# Mutating a nanobody against soluble cytochrome O

The target is soluble cytochrome O from Rhodobacterales: MTDAELKQLTESYSKLKDEAVRDPAFFYDALFRHAPELRQLFREDLEGQGMKFMTTLGVILAKLDDESAVDPHFQELGKRHASLGVHTSHFAPMEEALVDSLRNALGEEFTPELEALWRRAFEEISARMIQRGGIQNS

The starting nanobody, numbered sequentially like the target, is: QVQLVESGGGLVRPGGSLRLSCAASGSTDGIFAMGWYRQAPGKQRELVARIYLSGGTEYADSVKGRFTISRDNAKNAVYLQMNSLKPEDTAVYYCNARAYEYGRDEYWGQGTQVTVSS

Predicted starting complex, target first:
Amino acid sequence: MTDAELKQLTESYSKLKDEAVRDPAFFYDALFRHAPELRQLFREDLEGQGMKFMTTLGVILAKLDDESAVDPHFQELGKRHASLGVHTSHFAPMEEALVDSLRNALGEEFTPELEALWRRAFEEISARMIQRGGIQNS
Amino acid sequence: QVQLVESGGGLVRPGGSLRLSCAASGSTDGIFAMGWYRQAPGKQRELVARIYLSGGTEYADSVKGRFTISRDNAKNAVYLQMNSLKPEDTAVYYCNARAYEYGRDEYWGQGTQVTVSS
């Protein structure tokens, strides 16, 4: 991840976070459109869980260049998702919901190039969460 | 375990068309993207096209406007429509699947030869 790519991620993340404050349920509504079966895993406190996810994502994005500094965050985030019953098969719908949320927050600023960058970032983060947090295969 | 089986390769003249198919079987639930890479003799394997679960796509600049990737979710299959083929498209084309999975994150097919020649 280059410094320029990390800057693009950080700047667009700020807009995503601002939109999540305005509409906290958007991500989970998108998630449930992609995978309706997940609704039962996230029935409690959707707004609180959505804001916690976004905040943790921001911390990890800010430290992507330093693997040793972010590793405890991946372990903690992964353990929390595992305790909710999240399996590896659930991450694909989450990726699509994140992309939907970014498209909603950024509009025309969400270019195909920025989408590709976000997908690479989410895929790396998710792989580390799975590995470090003990998330089970389906 | 995911198995990928490609088909549709062959010999075609410049300007012609081919349609590649790739079917995924096995434990496919974690697959978030499928696509095609290619490798010409003496060159590195390169991404040609990728499609994501809800239809987002990526293409190499060299194939934009000529190739179209599509998917059939019910069949766990992806297709690459290749139009206006050129000699430089000659390569072995490999199906690829990316998955969220503990200990593994992608799968490859065995490849299918595409040859564009007069």
């Amino acid at each position: 991840m280059t410094d320029a790519e990390l800057k693009q991620l950080t700047e667009s993340y700020s807009k995503l976070k601002d939109e999540a404050v305005r509409d906290p349920a958007f991500f989970y509504d998108a998630l449930f459109r992609h995978a309706p079966e997940l609704r039962q895993l996230f029935r409690e406190d959707l707004e609180g869980q959505g804001m916690k996810f976004m905040t943790t994502l921001g911390v990890i994005l800010a430290k992507l260049d330093d693997e040793s500094a972010v590793d405890p965050h991946f372990q903690e985030l992964g353990k929390r998702h595992a305790s909710l019953g999240v399996h590896t098969s659930h991450f694909a719908p989450m990726e699509e919901a994140l992309v939907d949320s970014l498209r909603n927050a950024l509009g025309e600023e969400f270019t195909p190039e920025l989408e590709a960058l976000w997908r690479r970032a989410f895929e790396e983060i998710s792989a580390r969460m799975i590995q470090r947090g003990g998330i089970q295969n389906s | 375990q995911v198995q990928l089986v490609e088909s549709g390769g062959g010999l075609v003249r410049p300007g012609g068309s081919l349609r590649l198919s790739c079917a995924a079987s096995g434990s496919t639930d974690g697959i978030f993207a499928m696509g095609w890479y290619r490798q010409a003799p003496g060159k590195q394997r390169e991404l040609v096209a990728r499609i994501y679960l809800s239809g987002g796509t990526e293409y190499a600049d060299s194939v934009k406007g000529r190739f179209t990737i599509s998917r059939d979710n019910a069949k766990n299959a992806v297709y690459l429509q290749m139009n206006s083929l050129k000699p430089e498209d000659t390569a072995v084309y490999y199906c690829n699947a990316r998955a969220y999975e503990y200990g593994r994150d992608e799968y490859w097919g065995q490849g299918t030869q595409v040859t564009v020649s007069s």

All structures and binding outcomes here are computed predictions, not measurements.

1. The first variant is Y52E+E58Q. In the nanobody's CDR2 loop, Tyr52 lies against the target's Arg119, while Glu58 only grazes Ala116. Predicted affinity falls sharply, and no reliable binding pose emerges. Glutamate might seem a natural partner for arginine, but it gives up the aromatic face and brings negative charge near several target glutamates. Either effect could matter, as could the mutation at 58.

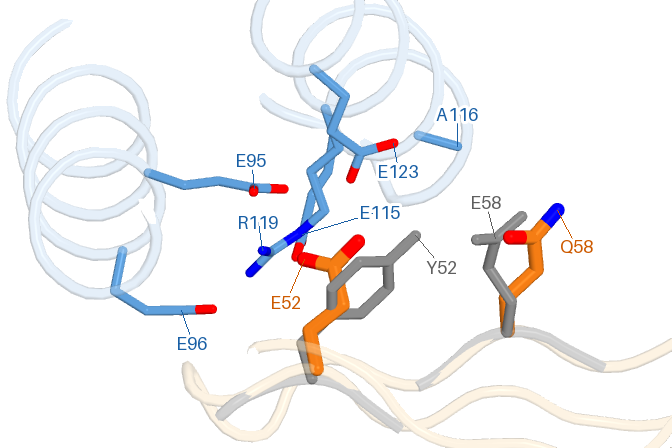
Y52E+E58Q laid onto the parent's pose near target Glu96, Ala116 and Arg119, with old side chains gray, new ones orange and target residues blue. Each close-up shows one of several predicted models, with close polar atoms joined by dashes; the description keeps to bonds found in a majority of the models.

2. Y52P changes only the tyrosine that meets the target's Arg119. This variant ranks far worse, with no dependable model of the complex. Proline cannot offer arginine a broad ring to lie on, and it may also distort the CDR2 backbone.

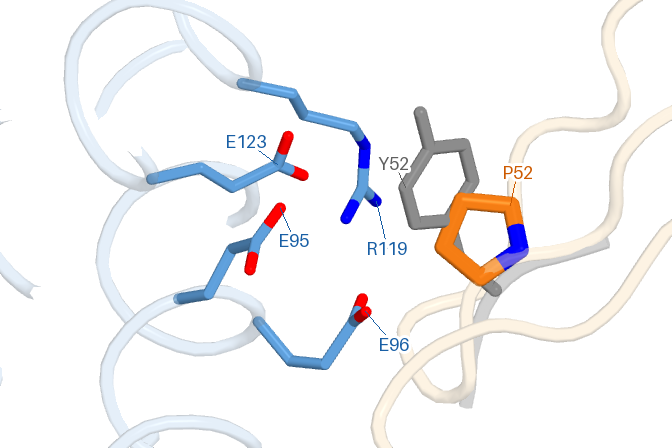
Y52P on the parent's pose, with target Glu95, Arg119 and Glu123.

3. Y100S moves to CDR3. Tyr100 nestles among the target's Thr88, Phe91, Ala92, Phe122, Glu123, Ser126 and Ile130, hydrogen bonding to Glu95 and, through its backbone, to Thr88. The mutation is predicted to impair binding severely, and the pose becomes uncertain. Serine keeps a hydroxyl but is probably much too short to fill this pocket between helices.

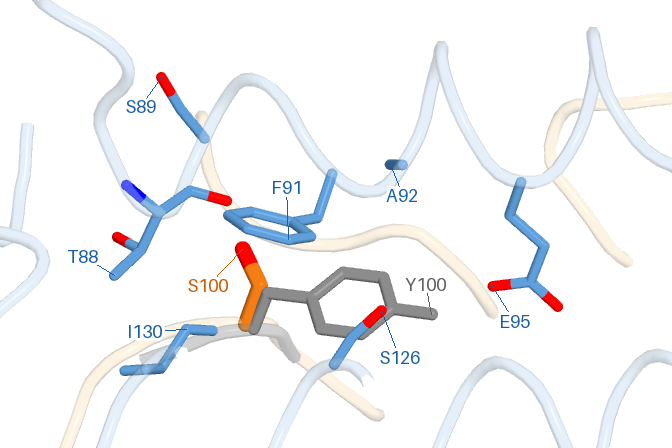
Y100S on the parent's pose, with target Thr88, Phe91, Glu95 and Ile130.

4. D29A+Y102G pairs two loops. Asp29 in CDR1 brushes the target's Ser89 and Ser138, while Tyr102 in CDR3 rests on Ile130 and Gln131 and makes a backbone hydrogen bond to Asn137. The variant ranks better and becomes the parent sequence. Ala29 still skims Ser89, Gly102 keeps the backbone bond, and the nanobody's Arg104 now contacts Glu123. The tyrosine ring is evidently dispensable here. Removing a negative charge near an acidic target or letting CDR3 resettle could explain the gain, but the two mutations cannot be separated.

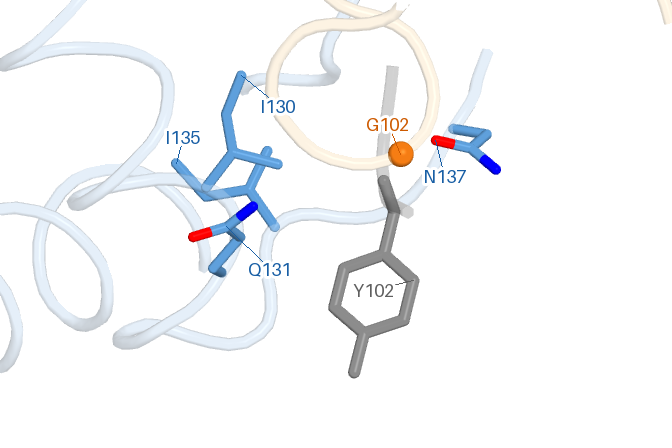
Y102G with target Ile130, Gln131 and Asn137.

5. A29Y+E101I alters two peripheral residues: Ala29 lightly touches the target's Ser89, and Glu101 in CDR3 grazes Thr88 and Asn137. The result is a much poorer predicted binder that finds no convincing pose. Such faint contacts do not explain so large a loss, though a bulky ring or a branched side chain might disturb its loop.

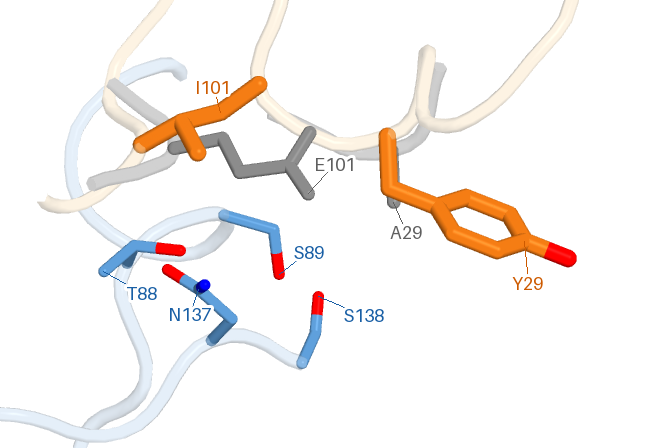
A29Y+E101I with target Thr88, Ser89 and Asn137.

6. In F32M+L53G, the residues replaced are CDR1's Phe32, which contacts the target's Ala92 and Glu123, and CDR2's Leu53, which covers Ala92, Pro93 and Glu96. Predicted affinity falls steeply, and the nanobody can no longer be placed reliably. Both old side chains shield the helix surface around Ala92. Trading a rigid ring for a flexible chain and removing the leucine side chain plausibly loosens that cover, although their separate costs are unknown.

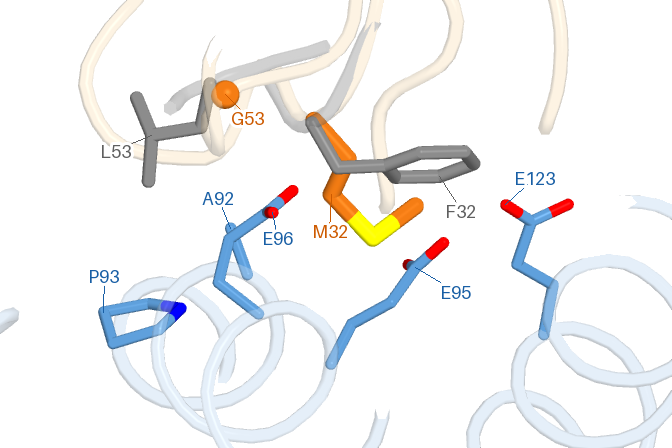
F32M+L53G on the parent's pose, with target Ala92, Pro93, Glu96 and Glu123.

7. L53A+E101T revisits Leu53, over the target's Ala92, Pro93 and Glu96, along with Glu101 at the edge near Thr88 and Asn137. This variant ranks far worse, and its placement is uncertain. Alanine may be too small for the patch that leucine covers. However, threonine branches next to the backbone like the isoleucine in variant 5, so position 101 could also be responsible.

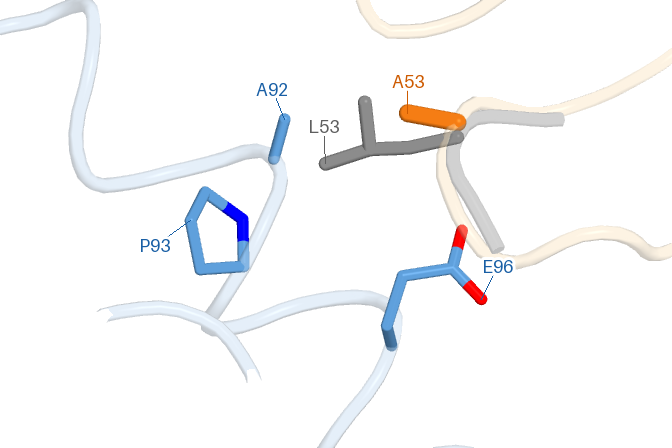
L53A on the parent's pose, with target Ala92, Pro93 and Glu96.

8. S54G removes a CDR2 side chain that touches and hydrogen bonds to the target's Glu96. The mutation is predicted to improve binding and joins the parent sequence. Gly54 bonds to Glu96 through its backbone, while the nanobody's Arg104 loses its contact with Glu123. Glycine's freedom of shape may let the turn present its backbone to the carboxylate more comfortably, making the serine hydroxyl unnecessary.

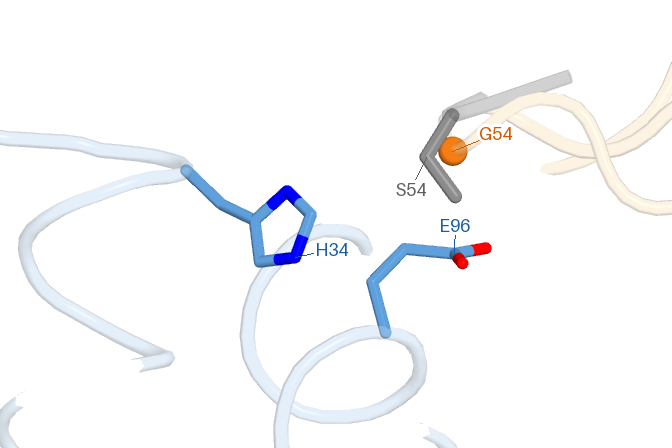
S54G with target His34 and Glu96.

9. L53Y+Y100F changes Leu53, on the target's Ala92, Pro93 and Glu96, and Tyr100, which fills the pocket and bonds to Glu95. Predicted affinity is about unchanged, so the parent sequence stays. Tyr53 covers the same residues as leucine did. Phe100 keeps the pocket contacts and the backbone bond to Thr88 but loses the bond to Glu95. This suggests that the ring matters more than its hydroxyl, although a gain at one position could mask a loss at the other.

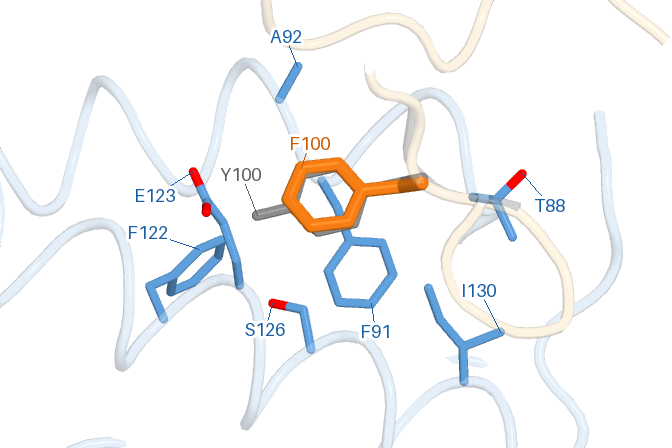
Y100F with target Phe91, Ala92, Phe122 and Ile130.

10. A29L+Y100D replaces Ala29, at the rim beside the target's Ser89, and Tyr100, in the pocket lined by Phe91, Phe122 and Ile130. The pair is predicted to impair binding greatly, leaving no trustworthy pose. Aspartate is the likelier cause, since it would put a short, charged group in a partly nonpolar pocket near Glu95 and Glu123. Leu29 is not tested alone.

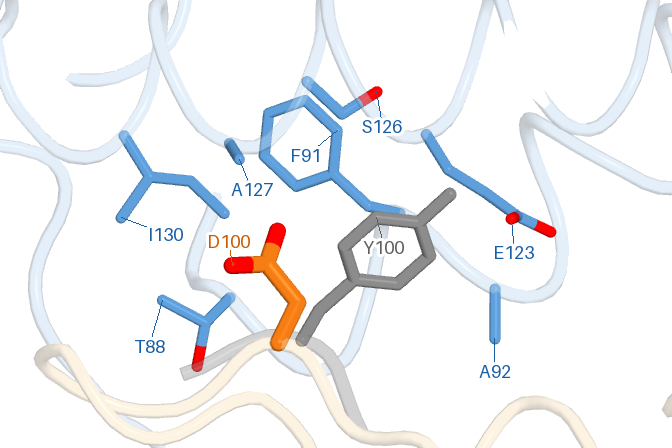
Y100D on the parent's pose, with target Phe91, Glu123 and Ile130.

11. Y52L+Y100I exchanges both the tyrosine on the target's Arg119 and the one in the pocket by Phe91. The variant is a far poorer predicted binder, without a well-defined complex. Leucine and isoleucine are hydrophobic but lack a flat ring and its reach, so nonpolar character alone seems insufficient at one or both sites.

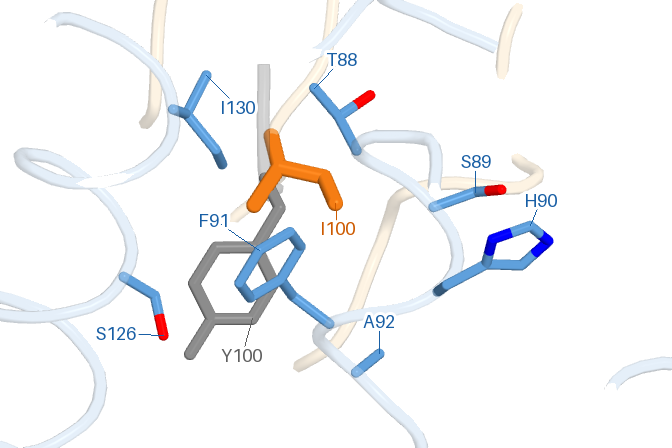
Y100I on the parent's pose, with target Phe91, Ala92, Ser126 and Ile130.

12. Y52R+G56R mutates Tyr52, against the target's Arg119, and Gly56, a CDR2 residue in marginal contact with Glu115. It ranks far below the parent sequence, and no reliable pose is found. Although the surrounding surface is acidic, Arg52 would face another positive charge in Arg119. Replacing Gly56 could also strain the loop.

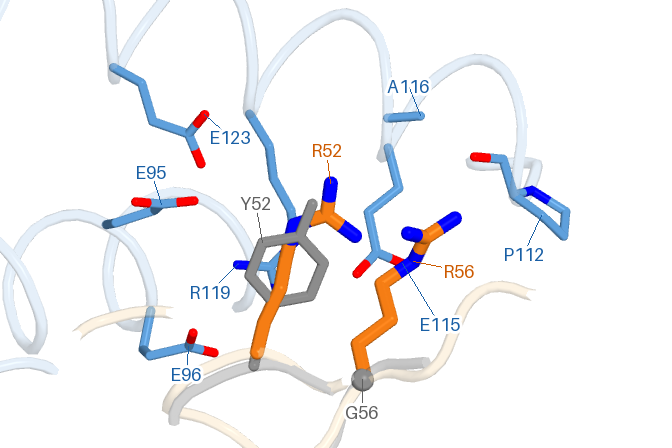
Y52R+G56R on the parent's pose, with target Glu115, Ala116 and Arg119.

13. Y52F removes just the hydroxyl from the ring that lies on the target's Arg119. Predicted affinity falls dramatically, and the pose is again unresolved. The contacts do not explain this, as they show no hydrogen bond from Tyr52. The hydroxyl may suit the polar surroundings or help shape the loop. Together with the other substitutions here, this points to a need for tyrosine itself.

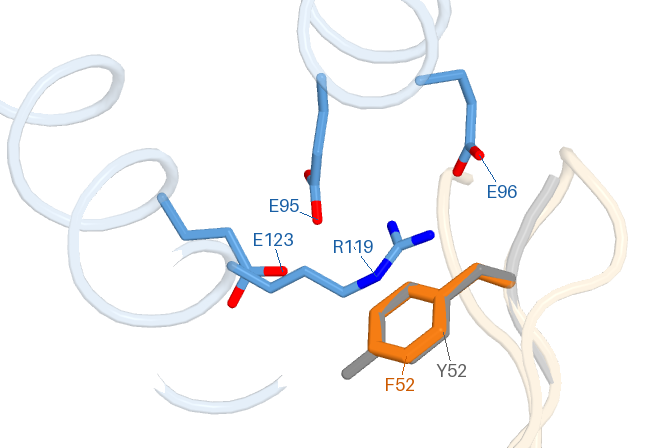
Y52F on the parent's pose, with target Glu95, Glu96 and Arg119.

14. E101K+G102R changes neighbors in CDR3. Glu101 skims the target's Thr88, Ile130 and Asn137, while Gly102 makes a backbone hydrogen bond to Asn137. Predicted affinity rises, and both mutations enter the parent sequence. Lys101 remains peripheral. Arg102 keeps the backbone bond, lies against Ile130 and Asn137, and hydrogen bonds to the backbone of Ile130 and Gln131. Arginine suits the end of a helix, where exposed carbonyls can accept its hydrogen bonds. That is a plausible source of the gain, but reversing the charge at 101 may also help on this acidic target.

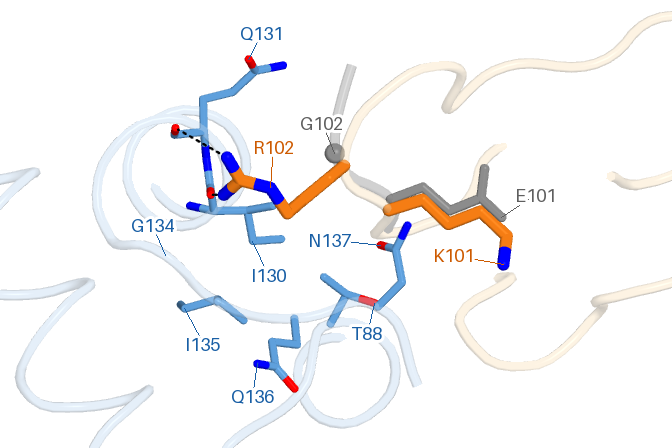
E101K+G102R with target Thr88, Ile130, Gln131 and Asn137.

15. Y52S+Y100L replaces Tyr52 on the target's Arg119 and Tyr100 in the pocket between Phe91 and Phe122. The combination is predicted to impair binding heavily and yields no credible pose. Serine supplies a hydroxyl without the ring that positions it, and leucine probably fills the pocket less well than an aromatic residue. Either could account for the loss.

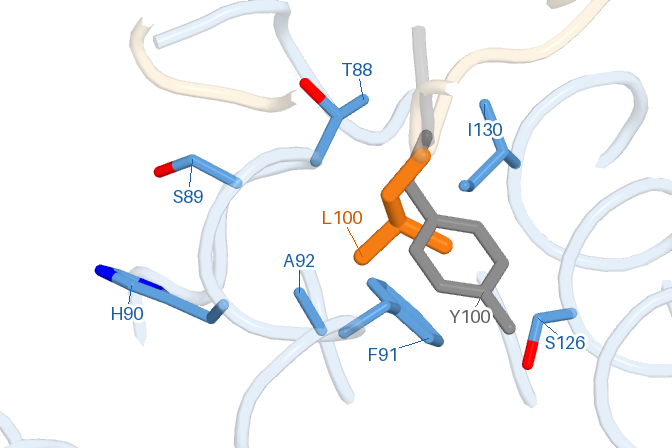
Y100L on the parent's pose, with target Thr88, Phe91, Ser126 and Ile130.

16. F32G+E58I mutates Phe32, which contacts the target's Ala92 and Glu123, and Glu58, which just reaches Ala116. The variant ranks much worse, and its binding pose is uncertain. Losing the phenyl ring probably leaves a gap, consistent with variant 6. Yet Glu58 also changes in variant 1, so a role for it cannot be excluded.

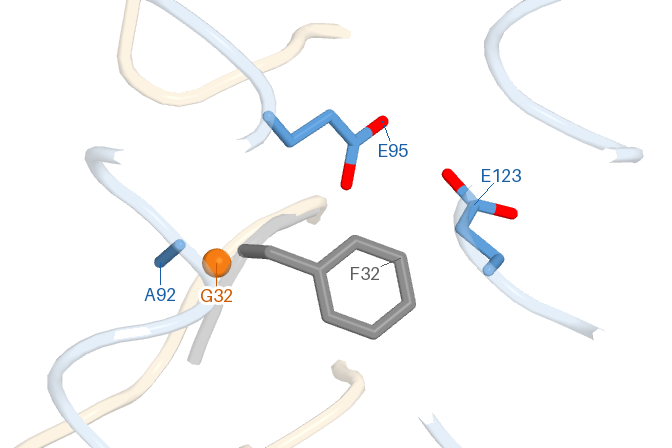
F32G on the parent's pose, with target Ala92, Glu95 and Glu123.

The best design is variant 14, which carries D29A+S54G+E101K+Y102R. It ranks far better than the starting nanobody and has a confidently predicted interface, including a salt bridge from its unmutated Arg98 to the target's Glu123.

Its sequence is: QVQLVESGGGLVRPGGSLRLSCAASGSTAGIFAMGWYRQAPGKQRELVARIYLGGGTEYADSVKGRFTISRDNAKNAVYLQMNSLKPEDTAVYYCNARAYKRGRDEYWGQGTQVTVSS

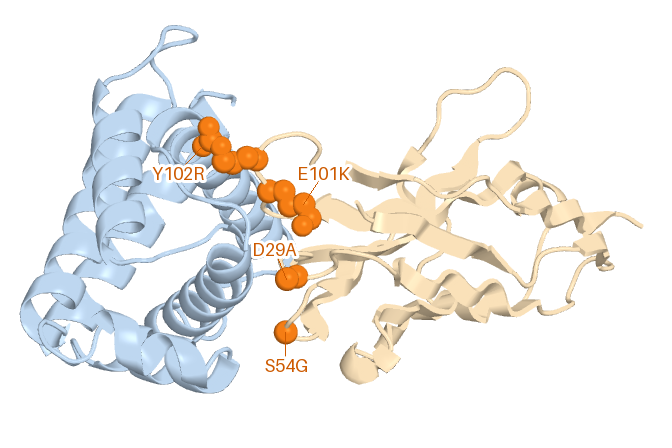
The final complex, with the target pale blue, the nanobody pale orange and side chains that differ from the start as orange spheres.

For this target, the predictions favor an aromatic ring at nanobody position 100, filling the pocket around the target's Phe91, Phe122 and Ile130. Tyrosine also reaches Glu95, though phenylalanine appears tolerated alongside Tyr53. Position 52 is stricter, with only tyrosine holding up against Arg119. Phe32 and a large residue at 53, leucine or tyrosine, appear to supply useful cover around Ala92, although that evidence comes from paired mutations.

Around this core, the predictions favor glycine at 54, bonding through its backbone to the target's Glu96, and the Lys101 and Arg102 pair, with the arginine engaging the helix end at Ile130 and Gln131. Ala29 and Arg98 are reasonable to keep. The predictions argue against replacing Tyr52, putting small, acidic or aliphatic residues at 100, or shrinking 32 and 53. Lightly contacting positions also deserve care, since variant 5 loses its predicted pose through changes at the rim alone.